# Edits to an antibody Fv modelled against a bacterial cytochrome c biogenesis protein

The target is a bacterial cytochrome c biogenesis protein, or possibly one domain of it. The binder is an antibody Fv with a heavy chain (HC) and a light chain (LC).

Target sequence: MTLLAVFTTLPSAESARDMARMLVEHGLVACAQIDAVDSVYHWDGTIQHDQEHRLMLKTTSECYAAVEAAICEHHPYELPAVYAVPVTHAFAPYADWVAGQGGLQGQP

Starting Fv: VH: QVQLQESGPGLVKPSETLSLTCAVSGYSINSGSKFGWIRQPPGKGLEWIGSIFLLGSTNYNPSLKSRVTISVDTSKNQFSLKLSSVTAADTAVYYCAGSTTKMRIFKNWGQGTLVTVSS VL: QSVLTQPPSVSAAPGQKVTISCSGSSSIIGVNPVSWYQQLPGTAPKLLIYDNSKRASGIPDRFSGSKSGTSATLGITGLQTGDEADYYCGTWENSKIFVFGGGTKLEIK

The predicted pose of the binder on its target:
Amino acid sequence: MTLLAVFTTLPSAESARDMARMLVEHGLVACAQIDAVDSVYHWDGTIQHDQEHRLMLKTTSECYAAVEAAICEHHPYELPAVYAVPVTHAFAPYADWVAGQGGLQGQP
Amino acid sequence: QVQLQESGPGLVKPSETLSLTCAVSGYSINSGSKFGWIRQPPGKGLEWIGSIFLLGSTNYNPSLKSRVTISVDTSKNQFSLKLSSVTAADTAVYYCAGSTTKMRIFKNWGQGTLVTVSS
Amino acid sequence: QSVLTQPPSVSAAPGQKVTISCSGSSSIIGVNPVSWYQQLPGTAPKLLIYDNSKRASGIPDRFSGSKSGTSATLGITGLQTGDEADYYCGTWENSKIFVFGGGTKLEIK
């Protein structure tokens, strides 16, 4: 079981909050944080400049596939950014709390 | 400026195949485009028929799925609708619509073309 | 596939405000972004609102969108005779199937 930070980017703070609420309520992630970001990227041969909202989610490796599926199922983009980085060091009680929230584990 | 234009026969006989083409100008169709077909029977509401998704995959309205094919010709910058085994119930204005952005919306619309199914 | 329900018609006087509802389940409206389309008589539909509340380019701010629970709402203030049209909500179910509401005719009396 590995603690993960999972990222996706949404077109508005409202859509980011809605997705964050859904993921937390379904027990897929322990928490979500929202950042306003400026995005620069190629789309169909031209450079795009957008203001977007990045969602960062704390969950476990066991939950990643379910988190990715839920994000993709409800995302306003056809090709959403969805990826994770491993958390290599964490305050142990925090890591335990994340594992207890995002897991398919039984209740404490 | 992106423009969409429907073309095809305005009259189709029952049991035959309805065939329409949407020509796209001002934008190059590729795997990042979300274009599809929407119809409206006279005096009625909008009905989504199907769309082309990323990498050329397609999804169709379940009520029409067995009769619908949507395809793309990137060399002609066009996409098409075929609806087989038509009846009078398929009489409608047919629109092509989609978006050139990554949003899942119908921002760009053609003017629509009426197709009448009659003997 | 899910159903999106709209009132068949609404009416109001010029200068007033109106809301048009779009009802579904929390599993479709509550979790999927909603868009709104205007269809003036004899014309193709036009995108008004996307991502629940964002106005499309060129749409005046007297048009607004919101979403709560099982319902999405289009608001129109300062009604003009040119707003007389059919209005449709829509959303993608499971990112694969698009569903339109049944449409609402706005009459300006």

The site spans helical residues (E14, S15, D18, M22, C72–H74), strand residues (Y41, W43, D50, E52) and loops (P11, S12, D44, H75–L79). Binder residues carry the prefix HC or LC and are numbered sequentially along each chain, not by an antibody scheme; unprefixed residues are the target's.

All structures and outcomes are computational: a prediction, not an assay, decides each result. Each mutant is built on and compared with the reference, the best design up to that point.

## 1. HC K102R, LC N94T

The HC K102R/LC N94T mutant is predicted to engage the target more strongly than the starting design. HC R102 keeps the lysine's contacts, including aromatic packing and the E52 salt bridge, and adds a D50 salt bridge and a Y77 hydrogen bond. LC T94 largely withdraws from E73, while LC W92 gains contacts with E73 and H74. The broad guanidinium plausibly suits the paired carboxylates, although neither edit is isolated. Both carry forward.

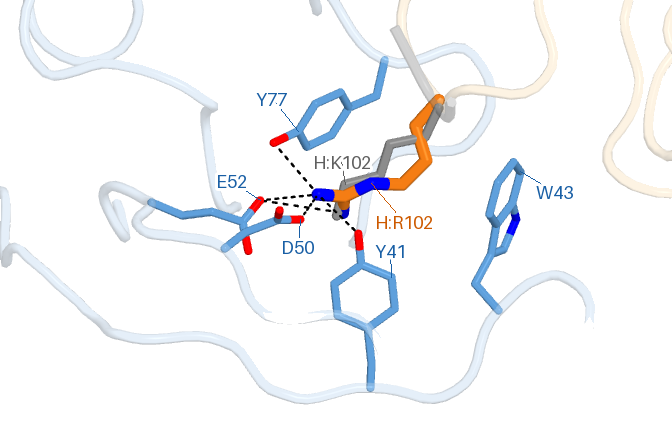
HC K102R beside Y41, W43, D50, E52 and Y77, with the old side chain gray, the new one orange and target residues blue. Dashes in these pictures mark polar contacts in a single prediction; the text follows the consensus of the predictions, so the two can differ.

## 2. LC S53E/S95V

The predicted outcome of LC S53E/S95V is a loss of engagement. LC E53 places a negative charge near E14. LC V95 keeps the packing and backbone hydrogen bond to E73 but lacks the hydroxyl that made a second bond. Either repulsion or the missing bond could be responsible. The reference stands.

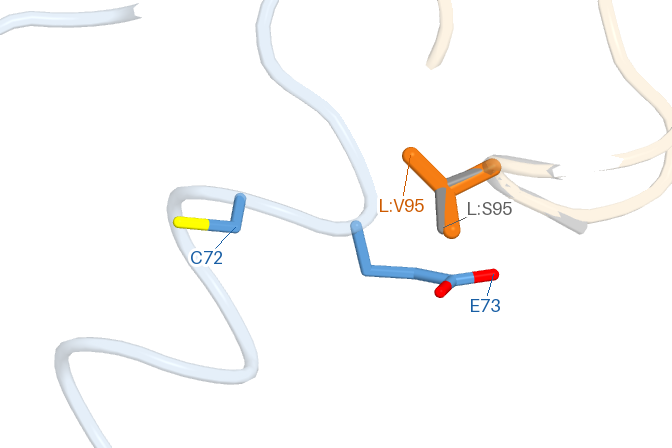
LC S95V with target residues C72 and E73.

## 3. HC T100R

Versus the reference, HC T100R is predicted to be the stronger binder. The threonine only grazes W43, whereas the arginine makes a backbone hydrogen bond to it, packs against D44 and forms a salt bridge there. This single edit suggests that a long cationic side chain suits the acidic loop. The mutant becomes the reference.

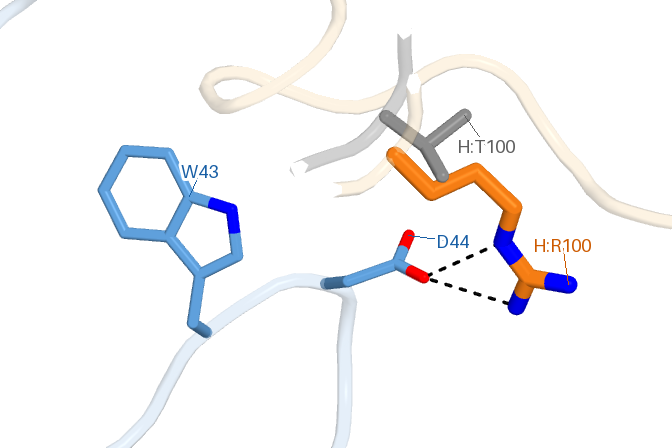
HC T100R with target residues W43 and D44.

## 4. HC L55K, LC D51N

For HC L55K/LC D51N, the computed affinity declines. HC K55 still packs on W43 and LC N51 still hydrogen-bonds to S12, so the direct contacts explain little. Elsewhere, hydrogen bonds from LC K54 to the P11 backbone and from HC R104 to the C72 backbone disappear. Neither edit is kept.

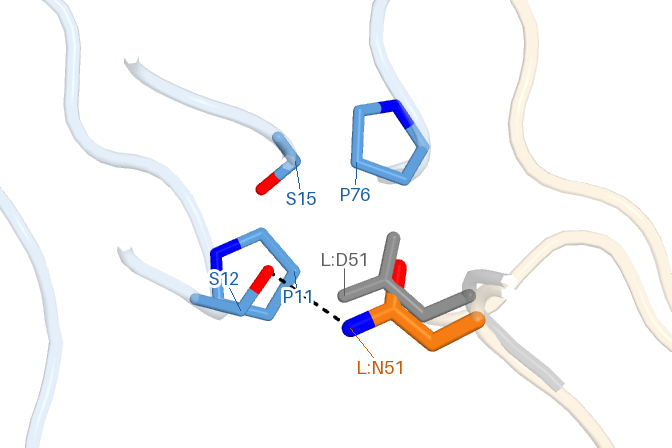
LC D51N with target residues P11, S12, S15 and P76.

## 5. HC K34L, LC D51T

According to the model, HC K34L/LC D51T decreases binding. Leucine gives up the lysine's packing on E78 and its complementary charge. LC T51 exchanges the S12 hydrogen bond for packing on P11. Both replacements of LC D51 accompany losses, which may favor aspartate, but each comes with a second edit. The reference is unchanged.

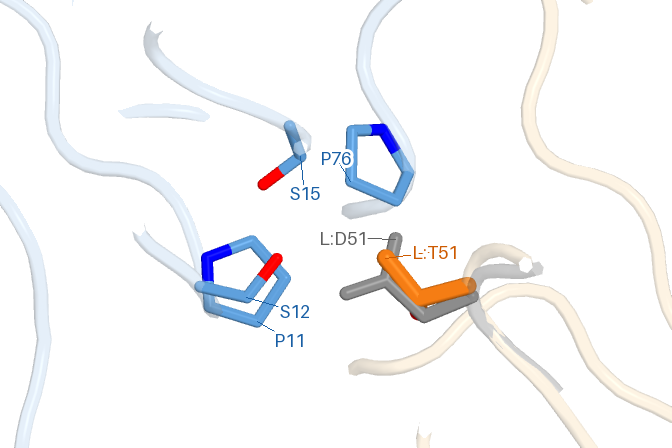
LC D51T with target residues P11, S12, S15 and P76.

## 6. HC Y27I, LC P33F

The HC Y27I/LC P33F mutant underperforms the reference in the prediction. HC position 27 remains marginal to D44. LC F33 extends the proline's contact with P76 to S15 and D18, yet the HC R102–D50 salt bridge, HC N30–D44 hydrogen bond and LC V31 packing on M22 are lost. The bulky ring may unsettle the wider interface. Both edits are dropped.

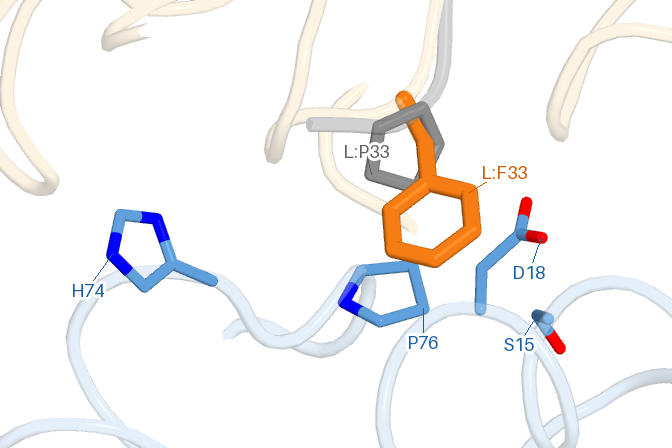
LC P33F with target residues S15, D18, H74 and P76.

## 7. HC R100Y/R102G

The HC R100Y/R102G mutant is expected to engage the target less strongly than the reference. Backbone hydrogen bonds to W43 and E78 survive, but the salt bridges to D44, D50 and E52 vanish, as does the aromatic packing of HC R102. Main-chain contacts apparently cannot compensate for these side chains. Both arginines stay.

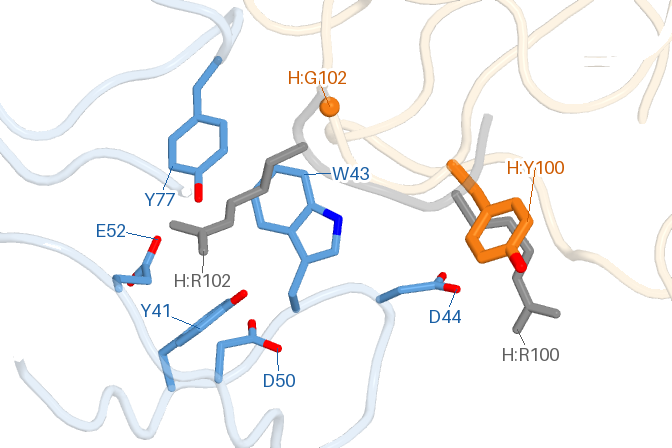
HC R100Y/R102G with target residues Y41, W43, D44, D50, E52 and Y77.

## 8. LC A56P

The modelled outcome of LC A56P is essentially no change. Neither alanine nor proline makes a lasting target contact from this CDR-L2 position. An LC K67–D18 salt bridge and LC W92 packing on P76 appear elsewhere, without evident benefit. The edit is not retained.

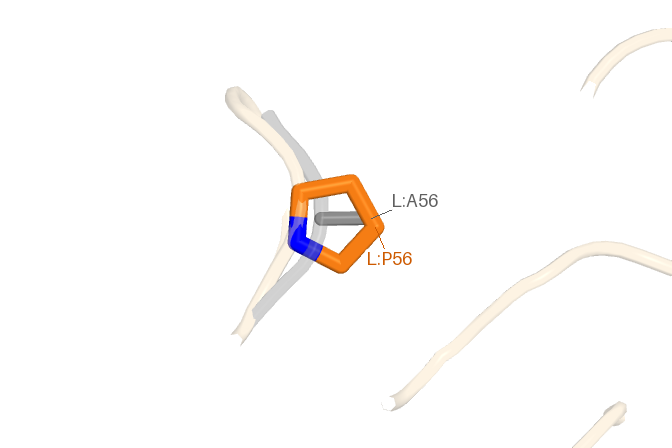
LC A56P, with no target residue near enough to be drawn.

## 9. HC R104A, LC P33V

Relative to the reference, HC R104A/LC P33V is predicted to be the weaker binder. HC R104 hydrogen-bonds to the backbone of C72, H75 and Y77, packs along P76–E78 and forms a salt bridge with E78. Alanine retains only the main-chain bond to P76 and packing on E78. Because LC V33 still packs on P76, the lost arginine is the likelier cause. The reference stands.

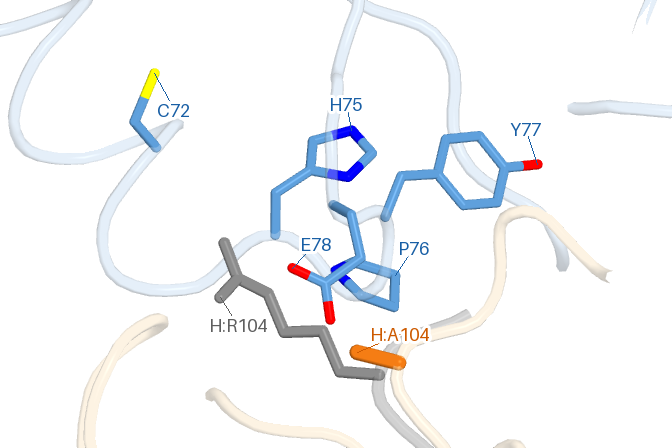
HC R104A with target residues C72, H75, P76, Y77 and E78.

## 10. HC M103E, LC T94N

For HC M103E/LC T94N, the predicted affinity declines sharply. Methionine packs against P11, P76 and Y77; glutamate keeps only Y77, and a carboxylate is probably ill suited to this nonpolar patch. LC position 94 hardly contacts E73 either way. However, LC W92 loses the contacts gained in mutant 1, so the reversion may contribute. Neither edit is kept.

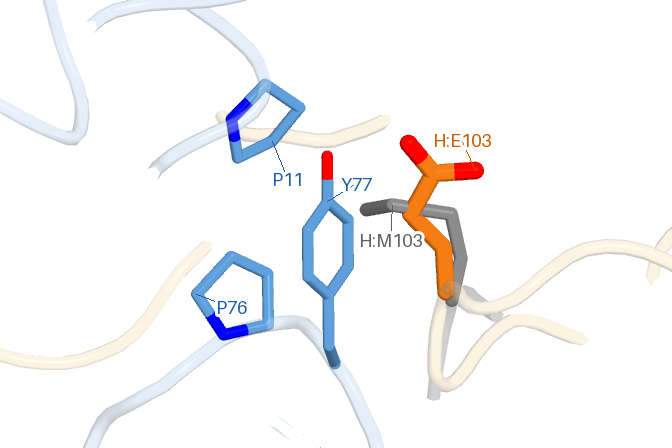
HC M103E with target residues P11, P76 and Y77.

## 11. HC R100Y, LC S27Q

In the model, HC R100Y/LC S27Q decreases binding. The tyrosine only brushes D44, losing the salt bridge and the backbone hydrogen bond to W43, although HC Y27 picks up contacts with D44. LC position 27 stays peripheral to H74. Together with mutant 3, this points to a preference for arginine at HC position 100. The reference is retained.

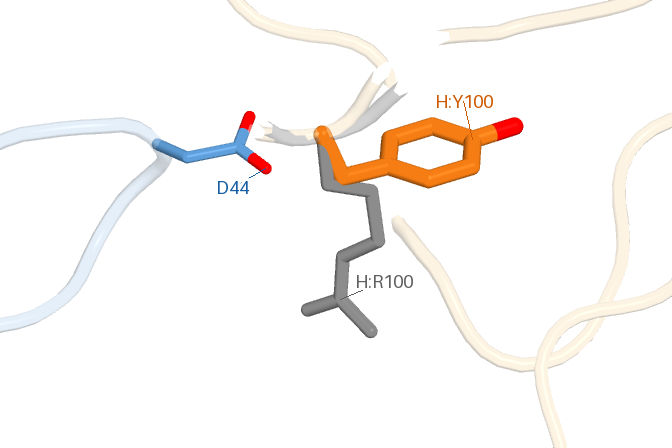
HC R100Y with target residue D44.

## 12. HC R102P, LC T94N

The HC R102P/LC T94N mutant is computed to underperform the reference by a wide margin. Proline retains W43 packing and the main-chain bond to E78 but loses Y41, Y77 and both salt bridges. It may also constrain CDR-H3. LC N94 remains marginal to E73, while neighboring LC S95 loses its hydrogen bonds there. Both edits are discarded.

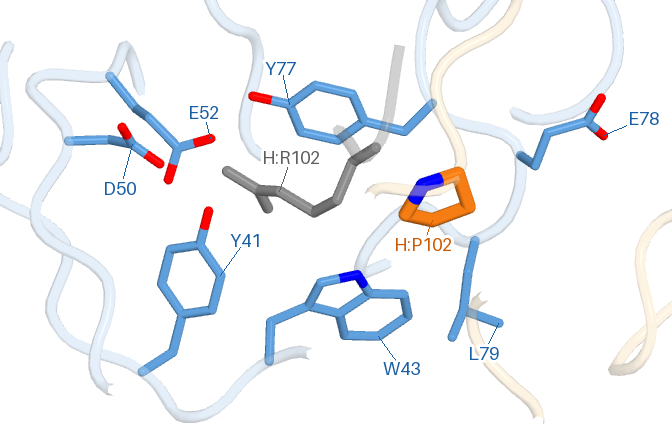
HC R102P with target residues Y41, W43, D50, E52, Y77, E78 and L79.

## 13. HC R100Y/R104H

The HC R100Y/R104H mutant is predicted to engage the target far less strongly than the reference. HC Y100 packs on D44 without a salt bridge. HC H104 hydrogen-bonds to E78 but loses the bonds to the C72, H75 and Y77 backbone, presumably for lack of reach. The HC R102–D50 salt bridge also disappears, so all three arginine sites are affected. The reference stands.

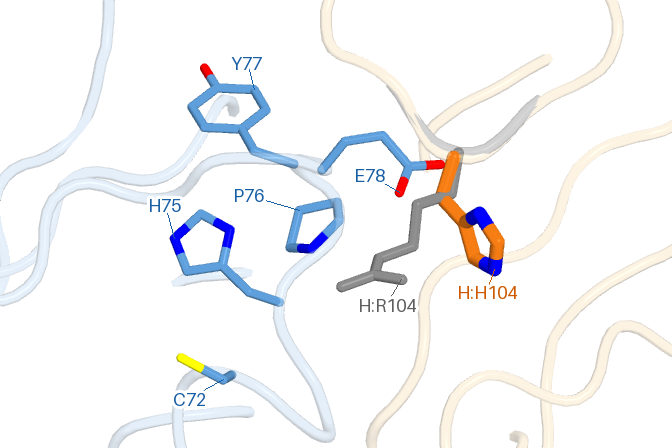
HC R104H with target residues C72, H75, P76, Y77 and E78.

## 14. HC N30K/F53G

The computed outcome of HC N30K/F53G is weaker engagement. Lysine loses the asparagine's hydrogen bond to D44 and finds no stable partner, so added positive charge does not guarantee a salt bridge. Glycine removes the ring that packs on W43, E78 and L79. HC L54 takes over some contacts, apparently not enough. Neither edit carries forward.

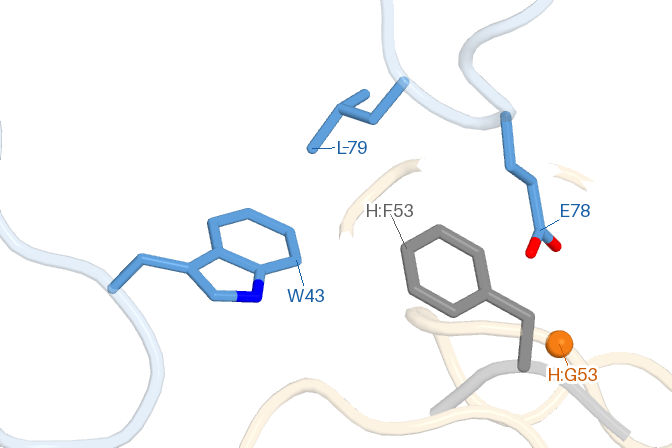
HC F53G with target residues W43, E78 and L79.

## 15. HC R102E

Versus the reference, HC R102E is predicted to be a much weaker binder. Glutamate still packs on W43 and Y77 and keeps the main-chain bond to E78. It loses the side-chain hydrogen bonds and both salt bridges, and brings a like charge near E52. This isolated edit strongly suggests that the D50/E52 pair calls for a cation. Arginine stays.

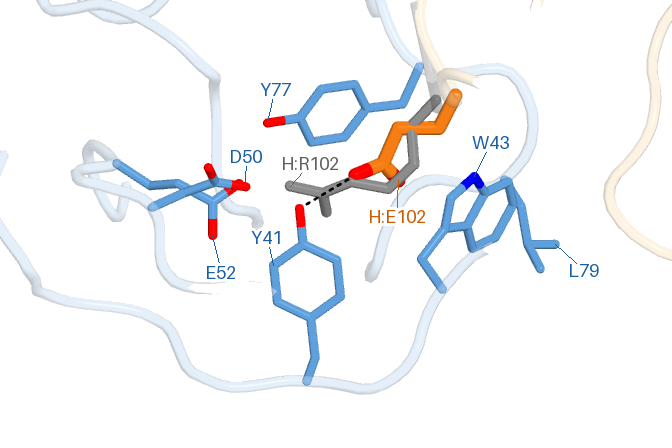
HC R102E with target residues Y41, W43, D50, E52, Y77 and L79.

## 16. HC F53Y/L55F

For HC F53Y/L55F, the expected affinity declines. HC Y53 retains packing on E78 and L79 but no longer on W43, while HC F55 contacts W43 as leucine does. The larger side chains gain no new partners and may fit less well, though their effects cannot be separated. The reference is unchanged.

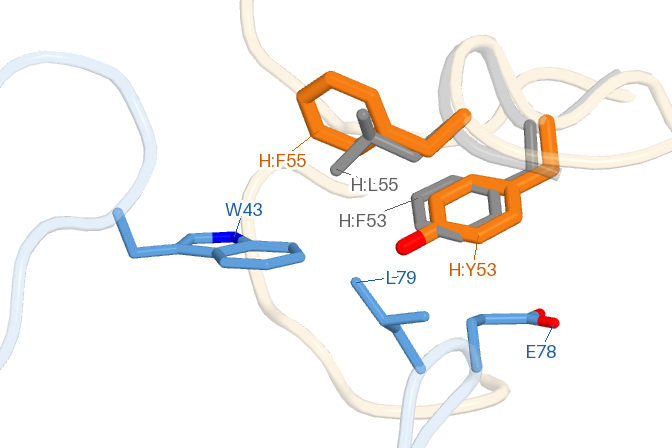
HC F53Y/L55F with target residues W43, E78 and L79.

## 17. LC V31I/P33A

According to the model, LC V31I/P33A increases binding. Isoleucine packs on M22 and H74 as valine does, and alanine largely releases P76. LC W92 now packs on P76, LC N52 hydrogen-bonds to E14 and LC K67 pairs with D18. Each of these contacts also appears in mutants that do not improve, so they do not fully explain the gain. Both edits enter the reference.

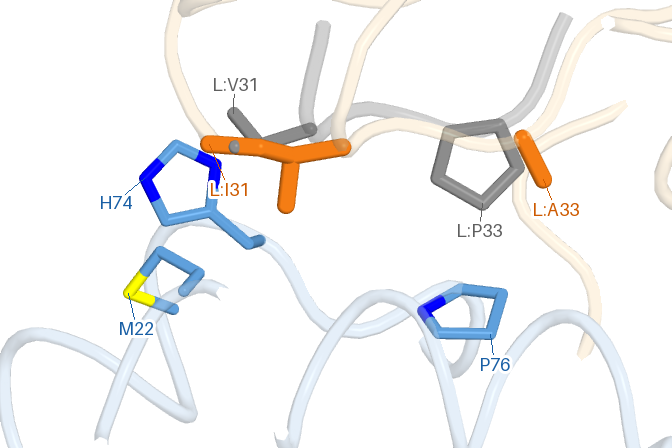
LC V31I/P33A with target residues M22, H74 and P76.

## 18. HC F53H/R104W

The HC F53H/R104W mutant falls far short of the reference in the prediction. Histidine gains a hydrogen bond to E78 but gives up W43 and L79. Tryptophan retains only the main-chain bond to P76, and both HC position 104 and HC K34 lose their salt bridges to E78. As with alanine and histidine, the arginine's reach and hydrogen-bond donors seem hard to replace. Neither edit is kept.

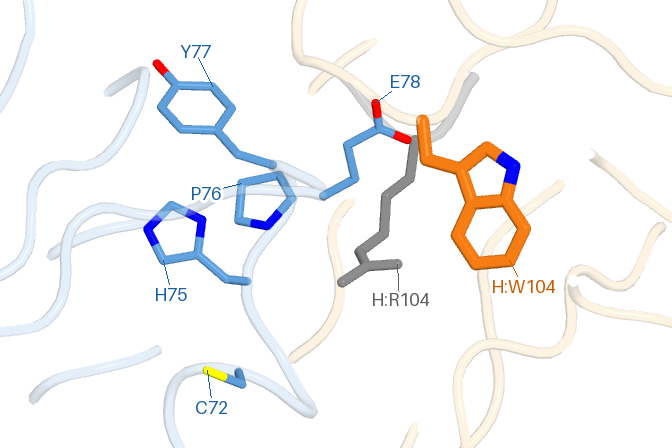
HC R104W with target residues C72, H75, P76, Y77 and E78.

## The resulting design and the target's preferences

Mutant 17 is the best overall, carrying HC T100R/K102R and LC V31I/P33A/N94T. It is predicted to bind far better than the starting Fv, with a confidently modelled interface.

Final Fv: VH: QVQLQESGPGLVKPSETLSLTCAVSGYSINSGSKFGWIRQPPGKGLEWIGSIFLLGSTNYNPSLKSRVTISVDTSKNQFSLKLSSVTAADTAVYYCAGSRTRMRIFKNWGQGTLVTVSS VL: QSVLTQPPSVSAAPGQKVTISCSGSSSIIGINAVSWYQQLPGTAPKLLIYDNSKRASGIPDRFSGSKSGTSATLGITGLQTGDEADYYCGTWETSKIFVFGGGTKLEIK

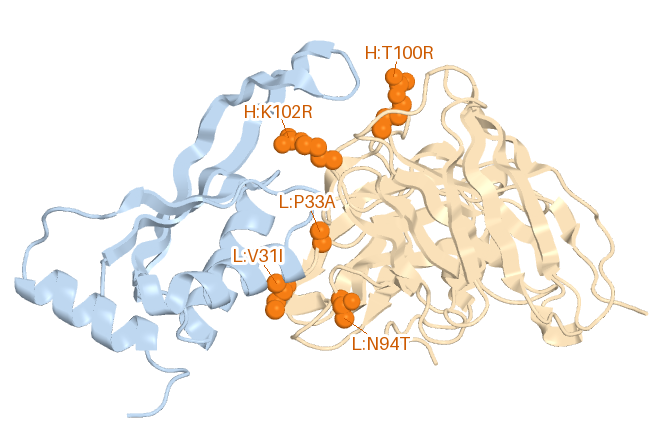
The final complex, with the target pale blue, the binder pale orange and side chains that differ from the start as orange spheres.

The predictions favor a cationic CDR-H3 against this acidic site. HC R100 pairs with D44, HC R102 bridges D50 and E52 while packing on Y41, W43 and Y77, and HC R104 binds E78 and the loop backbone before it. Single edits test positions 100 and 102; the case for 104 rests on paired edits.

Around these charges, the favored design has nonpolar packing: HC M103 on P11 and Y77, HC F53 on W43, E78 and L79, and LC I31 on M22 and H74, with a small residue at LC position 33. Polar support comes from HC N30 at D44, HC K34 at E78, LC D51 at S12 and LC S95 at E73, although none is tested alone.

The predictions disfavor replacing any of the three arginines and placing carboxylates near E52 or the nonpolar patch at P11. More tentatively, they argue against a carboxylate near E14 and larger aromatic side chains at LC position 33 or HC positions 53 and 55.